The starting design is a 78-residue helical minibinder, modelled with its first two helices lying against a largely helical face of its target, the aminoglycoside 6-adenylyltransferase of Butyrivibrio fibrisolvens. All structures and binding outcomes here come from computation, not measurement.

Target: MNCLEETQTIFADTPTKEIFDNTCNEFWWVMKTFAEYTLRKELPSAMFYLNVAIRDLLNKMLRWHIYLESGKPVDMGVLDSKFEELLEDELFALYKKTYPSADYDQIWSAFNAVATLWNKAGNMVADSCGFPYPEKTEIEMMEFIARLKEN

Starting design: MEERRELLEEANEAKSKILARLGLSDSFDEELDRMAFEVLRDFYEVKRAIESDDVDDEEAEELVERFYEHLEELADRI

Modelled complex:
Amino acid sequence: MNCLEETQTIFADTPTKEIFDNTCNEFWWVMKTFAEYTLRKELPSAMFYLNVAIRDLLNKMLRWHIYLESGKPVDMGVLDSKFEELLEDELFALYKKTYPSADYDQIWSAFNAVATLWNKAGNMVADSCGFPYPEKTEIEMMEFIARLKEN
Amino acid sequence: MEERRELLEEANEAKSKILARLGLSDSFDEELDRMAFEVLRDFYEVKRAIESDDVDDEEAEELVERFYEHLEELADRI
Repeated sequence: MNCLEETQTIFADTPTKEIFDNTCNEFWWVMKTFAEYTLRKELPSAMFYLNVAIRDLLNKMLRWHIYLESGKPVDMGVLDSKFEELLEDELFALYKKTYPSADYDQIWSAFNAVATLWNKAGNMVADSCGFPYPEKTEIEMMEFIARLKEN
Repeated sequence: MEERRELLEEANEAKSKILARLGLSDSFDEELDRMAFEVLRDFYEVKRAIESDDVDDEEAEELVERFYEHLEELADRI
């Protein structure tokens, strides 16, 4: 067993523009799908999307941010366990808010925290890499979900 | 170890490329949603197996093959 490899969650590369764009588009699709299951009160389905798919994408964006800020490989710890020490205080405060109870009001609060954190971290990653942040897609998604909630 | 990490990164990139094409379309295509869920389920089974290192190479290969089979089916549909 190689203990060093087990303790590292290496996110060594910066994203290419293609990878960044595909990741952002996937994120908003998953967020839309999560919102749909939440509105339908299909809790186990909603929680798969939040806890597994969205969590994975969010953590990837945050790893990109941490790497770009340091300019070198960073040890994230097992399952990103070092996020609290590596992320700015305000980002980690948002990160904590992305973990809801199984109460639907809390789930919607977590949705908003995820979106806010994605916007902040995504803009930082985009700026560091010289990519445009896909603000239009984000706005369209949030408007689409707002319309769904009205019905 | 490095080979498995590269395998996971390749699978993740392929997943993101295909799922990115779904976009913010009208939400009620149940067949596409089911197919996308199968892709996600399979991807996270691959990710778990590789990251926990609790399967042998043959089992890992089988999980990856199932993931790509479903990914290709989704790609053909969209």

On the binder's first helix, Lys15 and Ser16 make polar contacts with the target's Glu26, and Leu22 rests against its Trp29. On the second, Ala36, Phe37 and Leu40 cover an aromatic patch formed by the target's Trp29, Phe48 and Tyr49, while Tyr44 and Lys47 reach its Asp56. Each trial makes two swaps in the template, the best design so far, and is judged against it.

What happens with Ser16→Arg/Ala36→Leu?

Prediction: The effect is strongly negative. Ser16, on the first helix, hydrogen-bonds to the target's Glu26 and sits against its Asn22. Arginine only grazes these residues, despite a charge that could complement Glu26. Leu36 still meets the target's Trp29, but the binder shifts, bringing its Phe28 against the target's Phe144. The larger side chains may not fit the original arrangement.

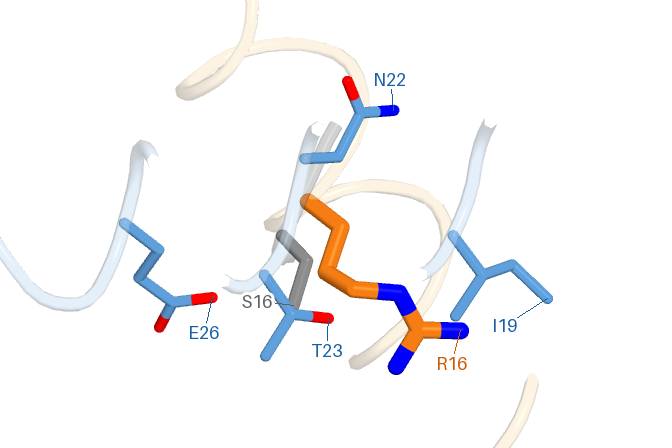
Ser16→Arg beside the target's Ile19, Asn22, Thr23 and Glu26, with the old side chain gray, the new one orange and target residues blue, as in all close-ups. Dashes in these pictures mark polar contacts in a single prediction; a bond that most other predictions lack is treated as absent in the text.

How does Asn12→Asp/Leu19→Met fare?

Prediction: This pair of first-helix swaps is beneficial and becomes the template. Asn12 only brushes the target's Lys60, whereas aspartate forms a salt bridge with it, though it also lies near the target's negative Asp56. Met19 keeps leucine's contact with the target's Glu26 and extends to its Trp29. Flexible methionine often settles well against aromatic rings, but either swap could account for the gain.

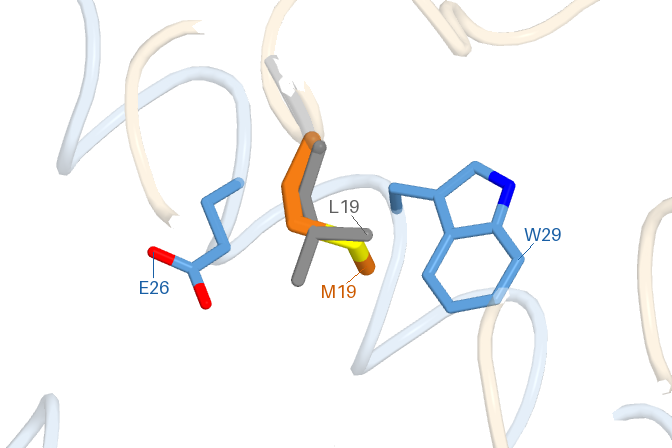
Leu19→Met with the target's Glu26 and Trp29.

What does Leu40→Ile/Tyr44→Arg do on the second helix?

Prediction: The effect is negative, so the template stays. Ile40 retains the target's Phe48 and Tyr49 and adds its Ala53. Tyr44 lies across the target's Val52, Ala53 and Asp56 and hydrogen-bonds to the aspartate, while arginine keeps only Val52. No salt bridge appears in compensation, which suggests that the ring and hydroxyl suit this spot better than a positive charge.

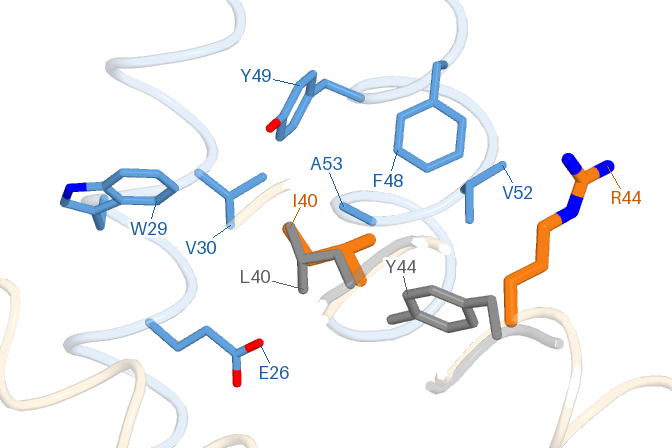
Leu40→Ile/Tyr44→Arg among the target's Trp29, Phe48, Tyr49, Val52 and Ala53.

And Leu22→Ile/Lys47→Arg?

Prediction: These swaps are strongly deleterious and are dropped. Ile22 meets the target's Trp29 as leucine does, and Arg47 preserves the salt bridge to its Asp56, so the contacts do not explain the result. Isoleucine branches close to the backbone and favors helices less than leucine, which might play a part.

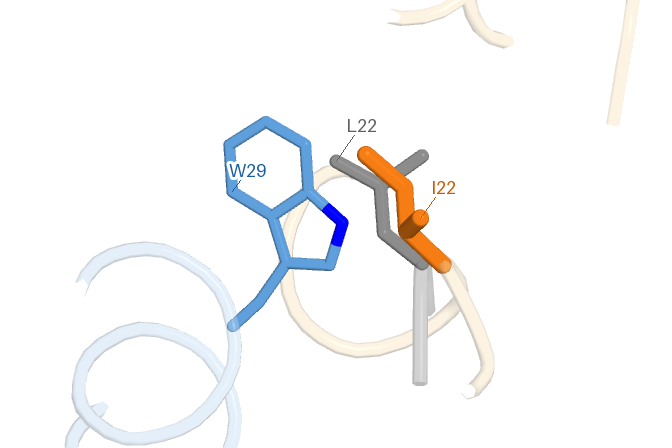
Leu22→Ile next to the target's Trp29.

Where does Leu24→Phe/Phe37→Ile lead?

Prediction: The effect on binding is negative, and neither swap is kept. Leu24, at the end of the first helix, nestles against the target's Glu140 and Met141, but phenylalanine merely skims its Asn25 and Thr137. Ile37 trades the target's Phe48 for its Tyr37, and the binder's Leu40 loses Phe48 too. A new salt bridge from the binder's Asp33 to the target's Lys32 apparently cannot offset the lost packing.

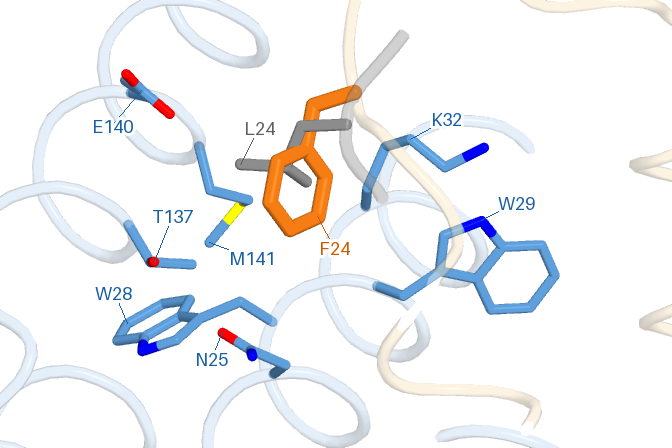
Leu24→Phe near the target's Asn25, Thr137, Glu140 and Met141.

What comes of Ala20→Gln/Tyr44→Lys?

Prediction: The pair is highly deleterious and is discarded. The binder can no longer be placed reliably, so the new contacts are unknown. In the template, Ala20 sits against the target's Asn22, where glutamine may lack room. Lysine, like arginine before it, removes the Tyr44 ring that covers the target's Val52, Ala53 and Asp56.

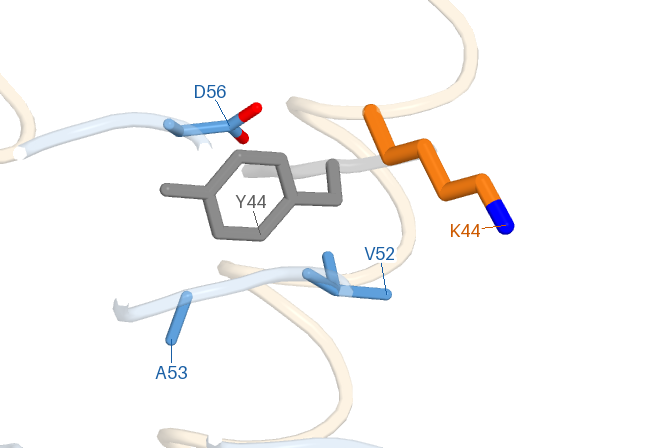
Tyr44→Lys with the target's Val52, Ala53 and Asp56.

How about Phe37→Val/Lys47→Arg?

Prediction: The template stands, as the effect is strongly negative. Valine leaves the target's Phe48 for its Tyr49, while Arg47 again pairs with its Asp56. The binder's Asp33 gains hydrogen bonds to the target's Tyr37 and Tyr49, and the binder's Leu24 loses the target's Glu140. Losing the contact between aromatic rings is a plausible cause, although arginine at 47 has now appeared in two large setbacks.

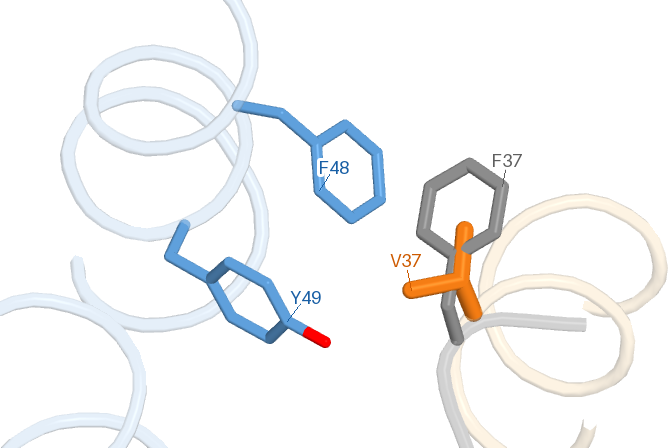
Phe37→Val beside the target's Phe48 and Tyr49.

What if the pair is Phe37→Val/Lys47→Tyr?

Prediction: This too is strongly deleterious and is set aside. No dependable binding arrangement emerges. Valine removes the ring that meets the target's Phe48, and neutral tyrosine cannot reproduce lysine's salt bridge to its Asp56. Isoleucine and valine at 37 both accompany losses, hinting that a branched aliphatic side chain is a poor stand-in for phenylalanine.

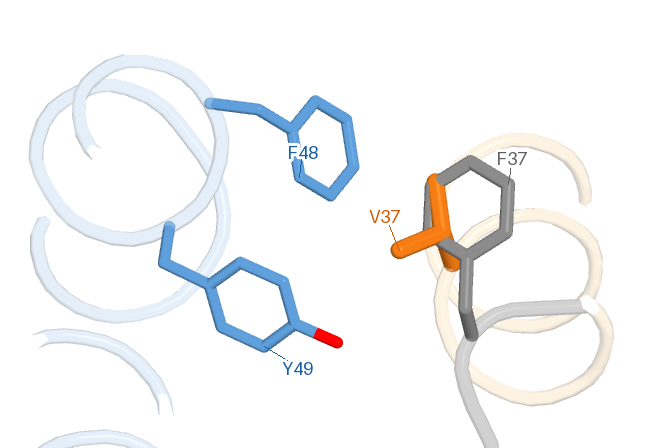
Phe37→Val with the target's Phe48 and Tyr49.

How does the second helix take Ala36→Ser/Phe43→Met?

Prediction: A large negative effect leaves the template unchanged. Ser36 still touches the target's Trp29, but brings a polar hydroxyl to its ring. Phe43 only grazes the target's Asp56, and methionine makes no consistent target contact. The neighboring Tyr44 loses the target's Ala53 and Asp56, hydrogen bond included, so these swaps may act indirectly by unseating it.

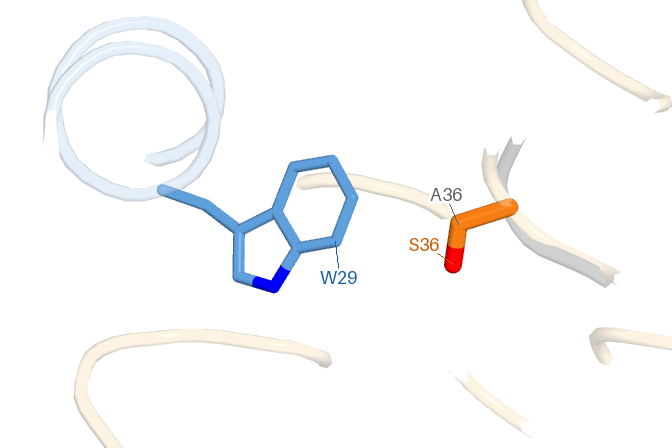
Ala36→Ser next to the target's Trp29.

What follows from Glu9→Arg/Gly23→Leu?

Prediction: The effect is positive, and both first-helix swaps join Asp12 and Met19 in the template. Glu9 lies near the target's Asp13, and arginine removes this like-charge pairing without forming a lasting contact. Gly23 hardly reaches the target's Trp29, whereas leucine fits against its Asn25, Trp28, Trp29 and Met141.

The binder's Leu24 gives up the target's Glu140 and Met141, but the binder's Phe28 now leans on the target's Lys32, and Asp33 forms a salt bridge with that lysine. Filling a largely hydrophobic hollow is a likely benefit, though relief of charge repulsion may contribute.

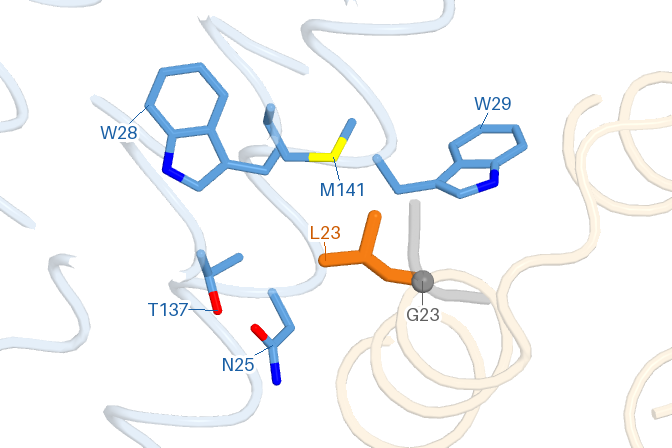
Gly23→Leu among the target's Asn25, Trp28, Trp29, Thr137 and Met141.

What is the outcome of Glu13→Met/Met19→Asp?

Prediction: The combination is severely deleterious and is not adopted. The model finds no convincing placement for the binder. In the template, Glu13 rests against the target's Ile19, and Met19 against its Glu26 and Trp29. Aspartate at 19 would shorten that reach and put a negative charge beside Glu26, making it the likelier culprit.

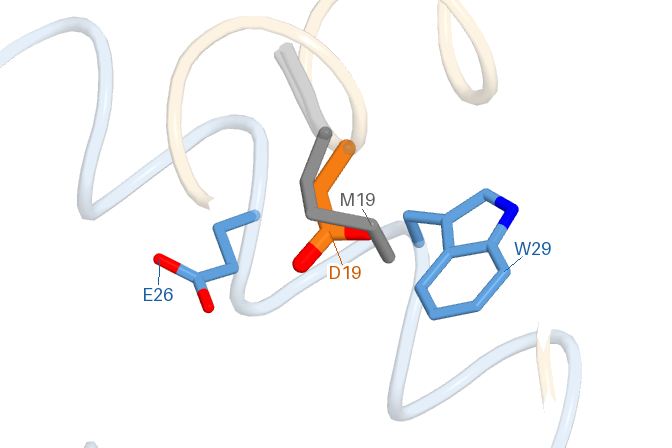
Met19→Asp with the target's Glu26 and Trp29.

What about Met1→Arg/Ser16→Val?

Prediction: The effect is markedly negative, and the template is retained. At the binder's tip, a glancing contact with the target's Gln8 gives way to one with its Thr7. Val16 presses against the target's Asn22, Thr23 and Glu26 but cannot make serine's hydrogen bond. Arginine loses this bond as well, suggesting that the small hydroxyl matters more than extra packing.

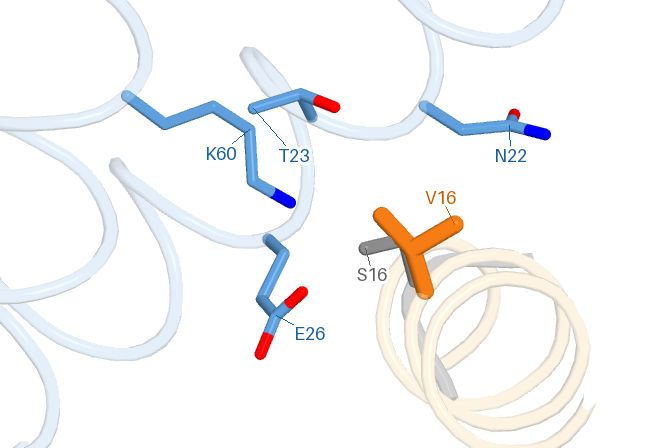
Ser16→Val near the target's Asn22, Thr23, Glu26 and Lys60.

How does Met1→Phe/Lys15→Tyr turn out?

Prediction: It is strongly deleterious and goes no further. The binder's position becomes too uncertain to read contacts from. Met1 has little contact with the target to lose, while Lys15 forms a salt bridge with its Glu26. Removing that charge pair is the more natural explanation, although the two swaps cannot be separated.

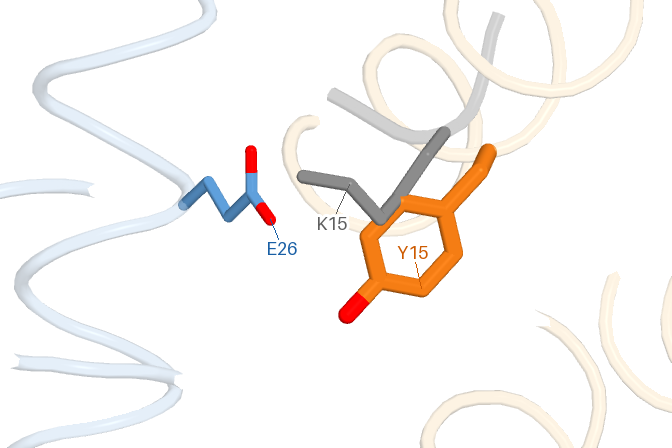
Lys15→Tyr beside the target's Glu26.

What does Arg5→Thr/Ala36→Val bring?

Prediction: The effect is heavily negative, so both are dropped. Arg5, early in the first helix, lies against and hydrogen-bonds to Gln8 in a target loop, a contact the shorter threonine loses. Val36 only brushes the target's Trp29 and Tyr49. The binder also loses the contact from its Leu23 to the target's Trp28 and the salt bridge from its Asp33 to the target's Lys32, as though valine disturbs the surrounding fit.

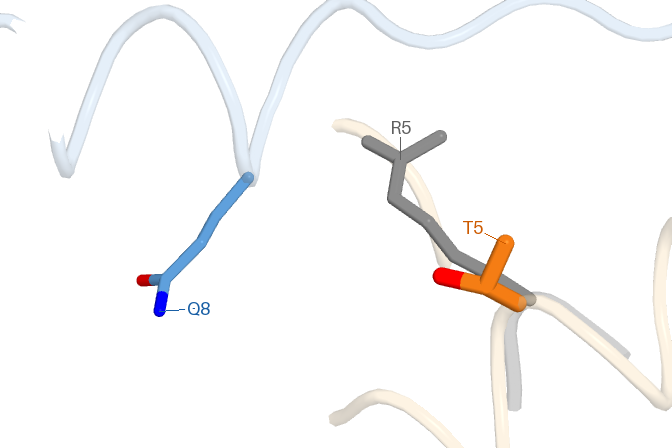
Arg5→Thr with the target's Gln8.

And how does Lys17→Gln/Leu22→Ile compare?

Prediction: The pair is deleterious, and the template holds. Lys17 skims the target's Glu18 and Asn22, and glutamine skims only Asn22. Ile22 again keeps the target's Trp29. These small differences explain little, but two losses with different partner swaps cast suspicion on isoleucine here.

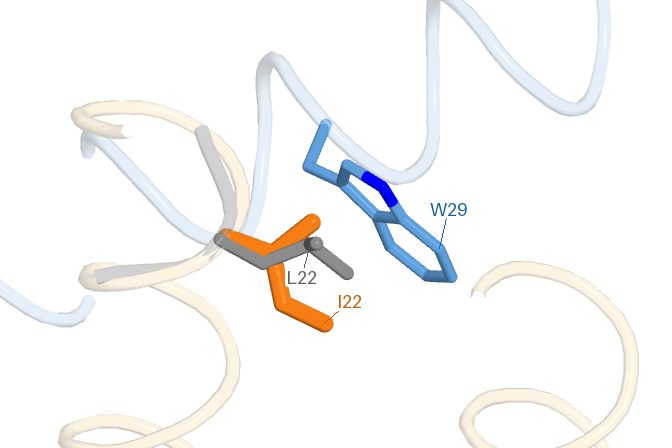
Leu22→Ile beside the target's Trp29.

What happens with Arg5→His/Ala36→Val?

Prediction: The effect is strongly negative, and neither swap is carried forward. Histidine, like threonine, loses the target's Gln8. Val36 does sit against the target's Trp29 this time, yet the binder's Phe28 and Asp33 both lose the target's Lys32. Since both trials with Val36 also remove Arg5, the blame could fall on either position.

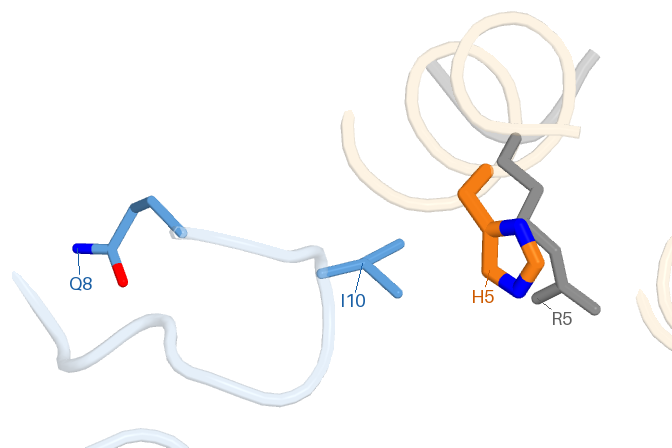
Arg5→His near the target's Gln8 and Ile10.

The best design overall carries Glu9→Arg/Asn12→Asp/Leu19→Met/Gly23→Leu, all on the first helix. It is predicted to bind far better than the starting design, and its interface is modelled with confidence.

Final design: MEERRELLREADEAKSKIMARLLLSDSFDEELDRMAFEVLRDFYEVKRAIESDDVDDEEAEELVERFYEHLEELADRI

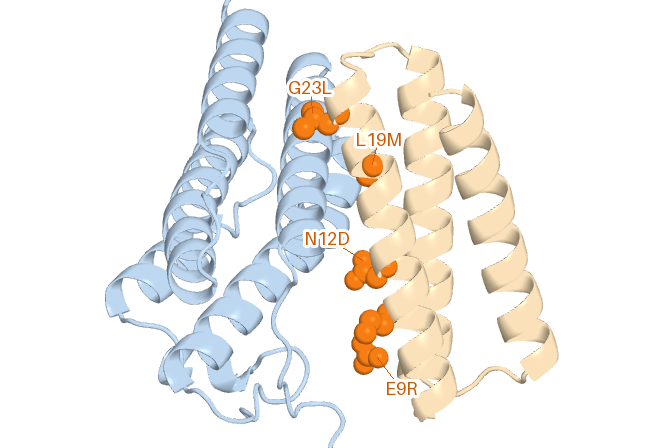
The final complex, with the target pale blue, the binder pale orange and side chains that differ from the start as orange spheres.

The predictions favor a binder that surrounds the target's Trp29 with nonpolar side chains: methionine at 19, leucines at 22 and 23, and alanine at 36. Leu23 also reaches the target's Trp28 and Met141. On the second helix, they favor Phe37 and Leu40 against the target's Phe48 and Tyr49, and Tyr44 across its Val52 and Ala53 with a hydrogen bond to its Asp56.

Around this core, the favored polar contacts run from the binder's Lys15 and Ser16 to the target's Glu26, from Asp12 to its Lys60, from Asp33 to its Lys32, and from Arg5 to its Gln8.

Because swaps come in pairs, warnings about single positions are inferences. The predictions argue against a negative charge at binder position 19, long positive side chains at 44, and isoleucine or valine at 16, 22, 36 or 37. They also favor keeping Lys47 and leaving the small Ser16, Ala20 and Ala36 as they are.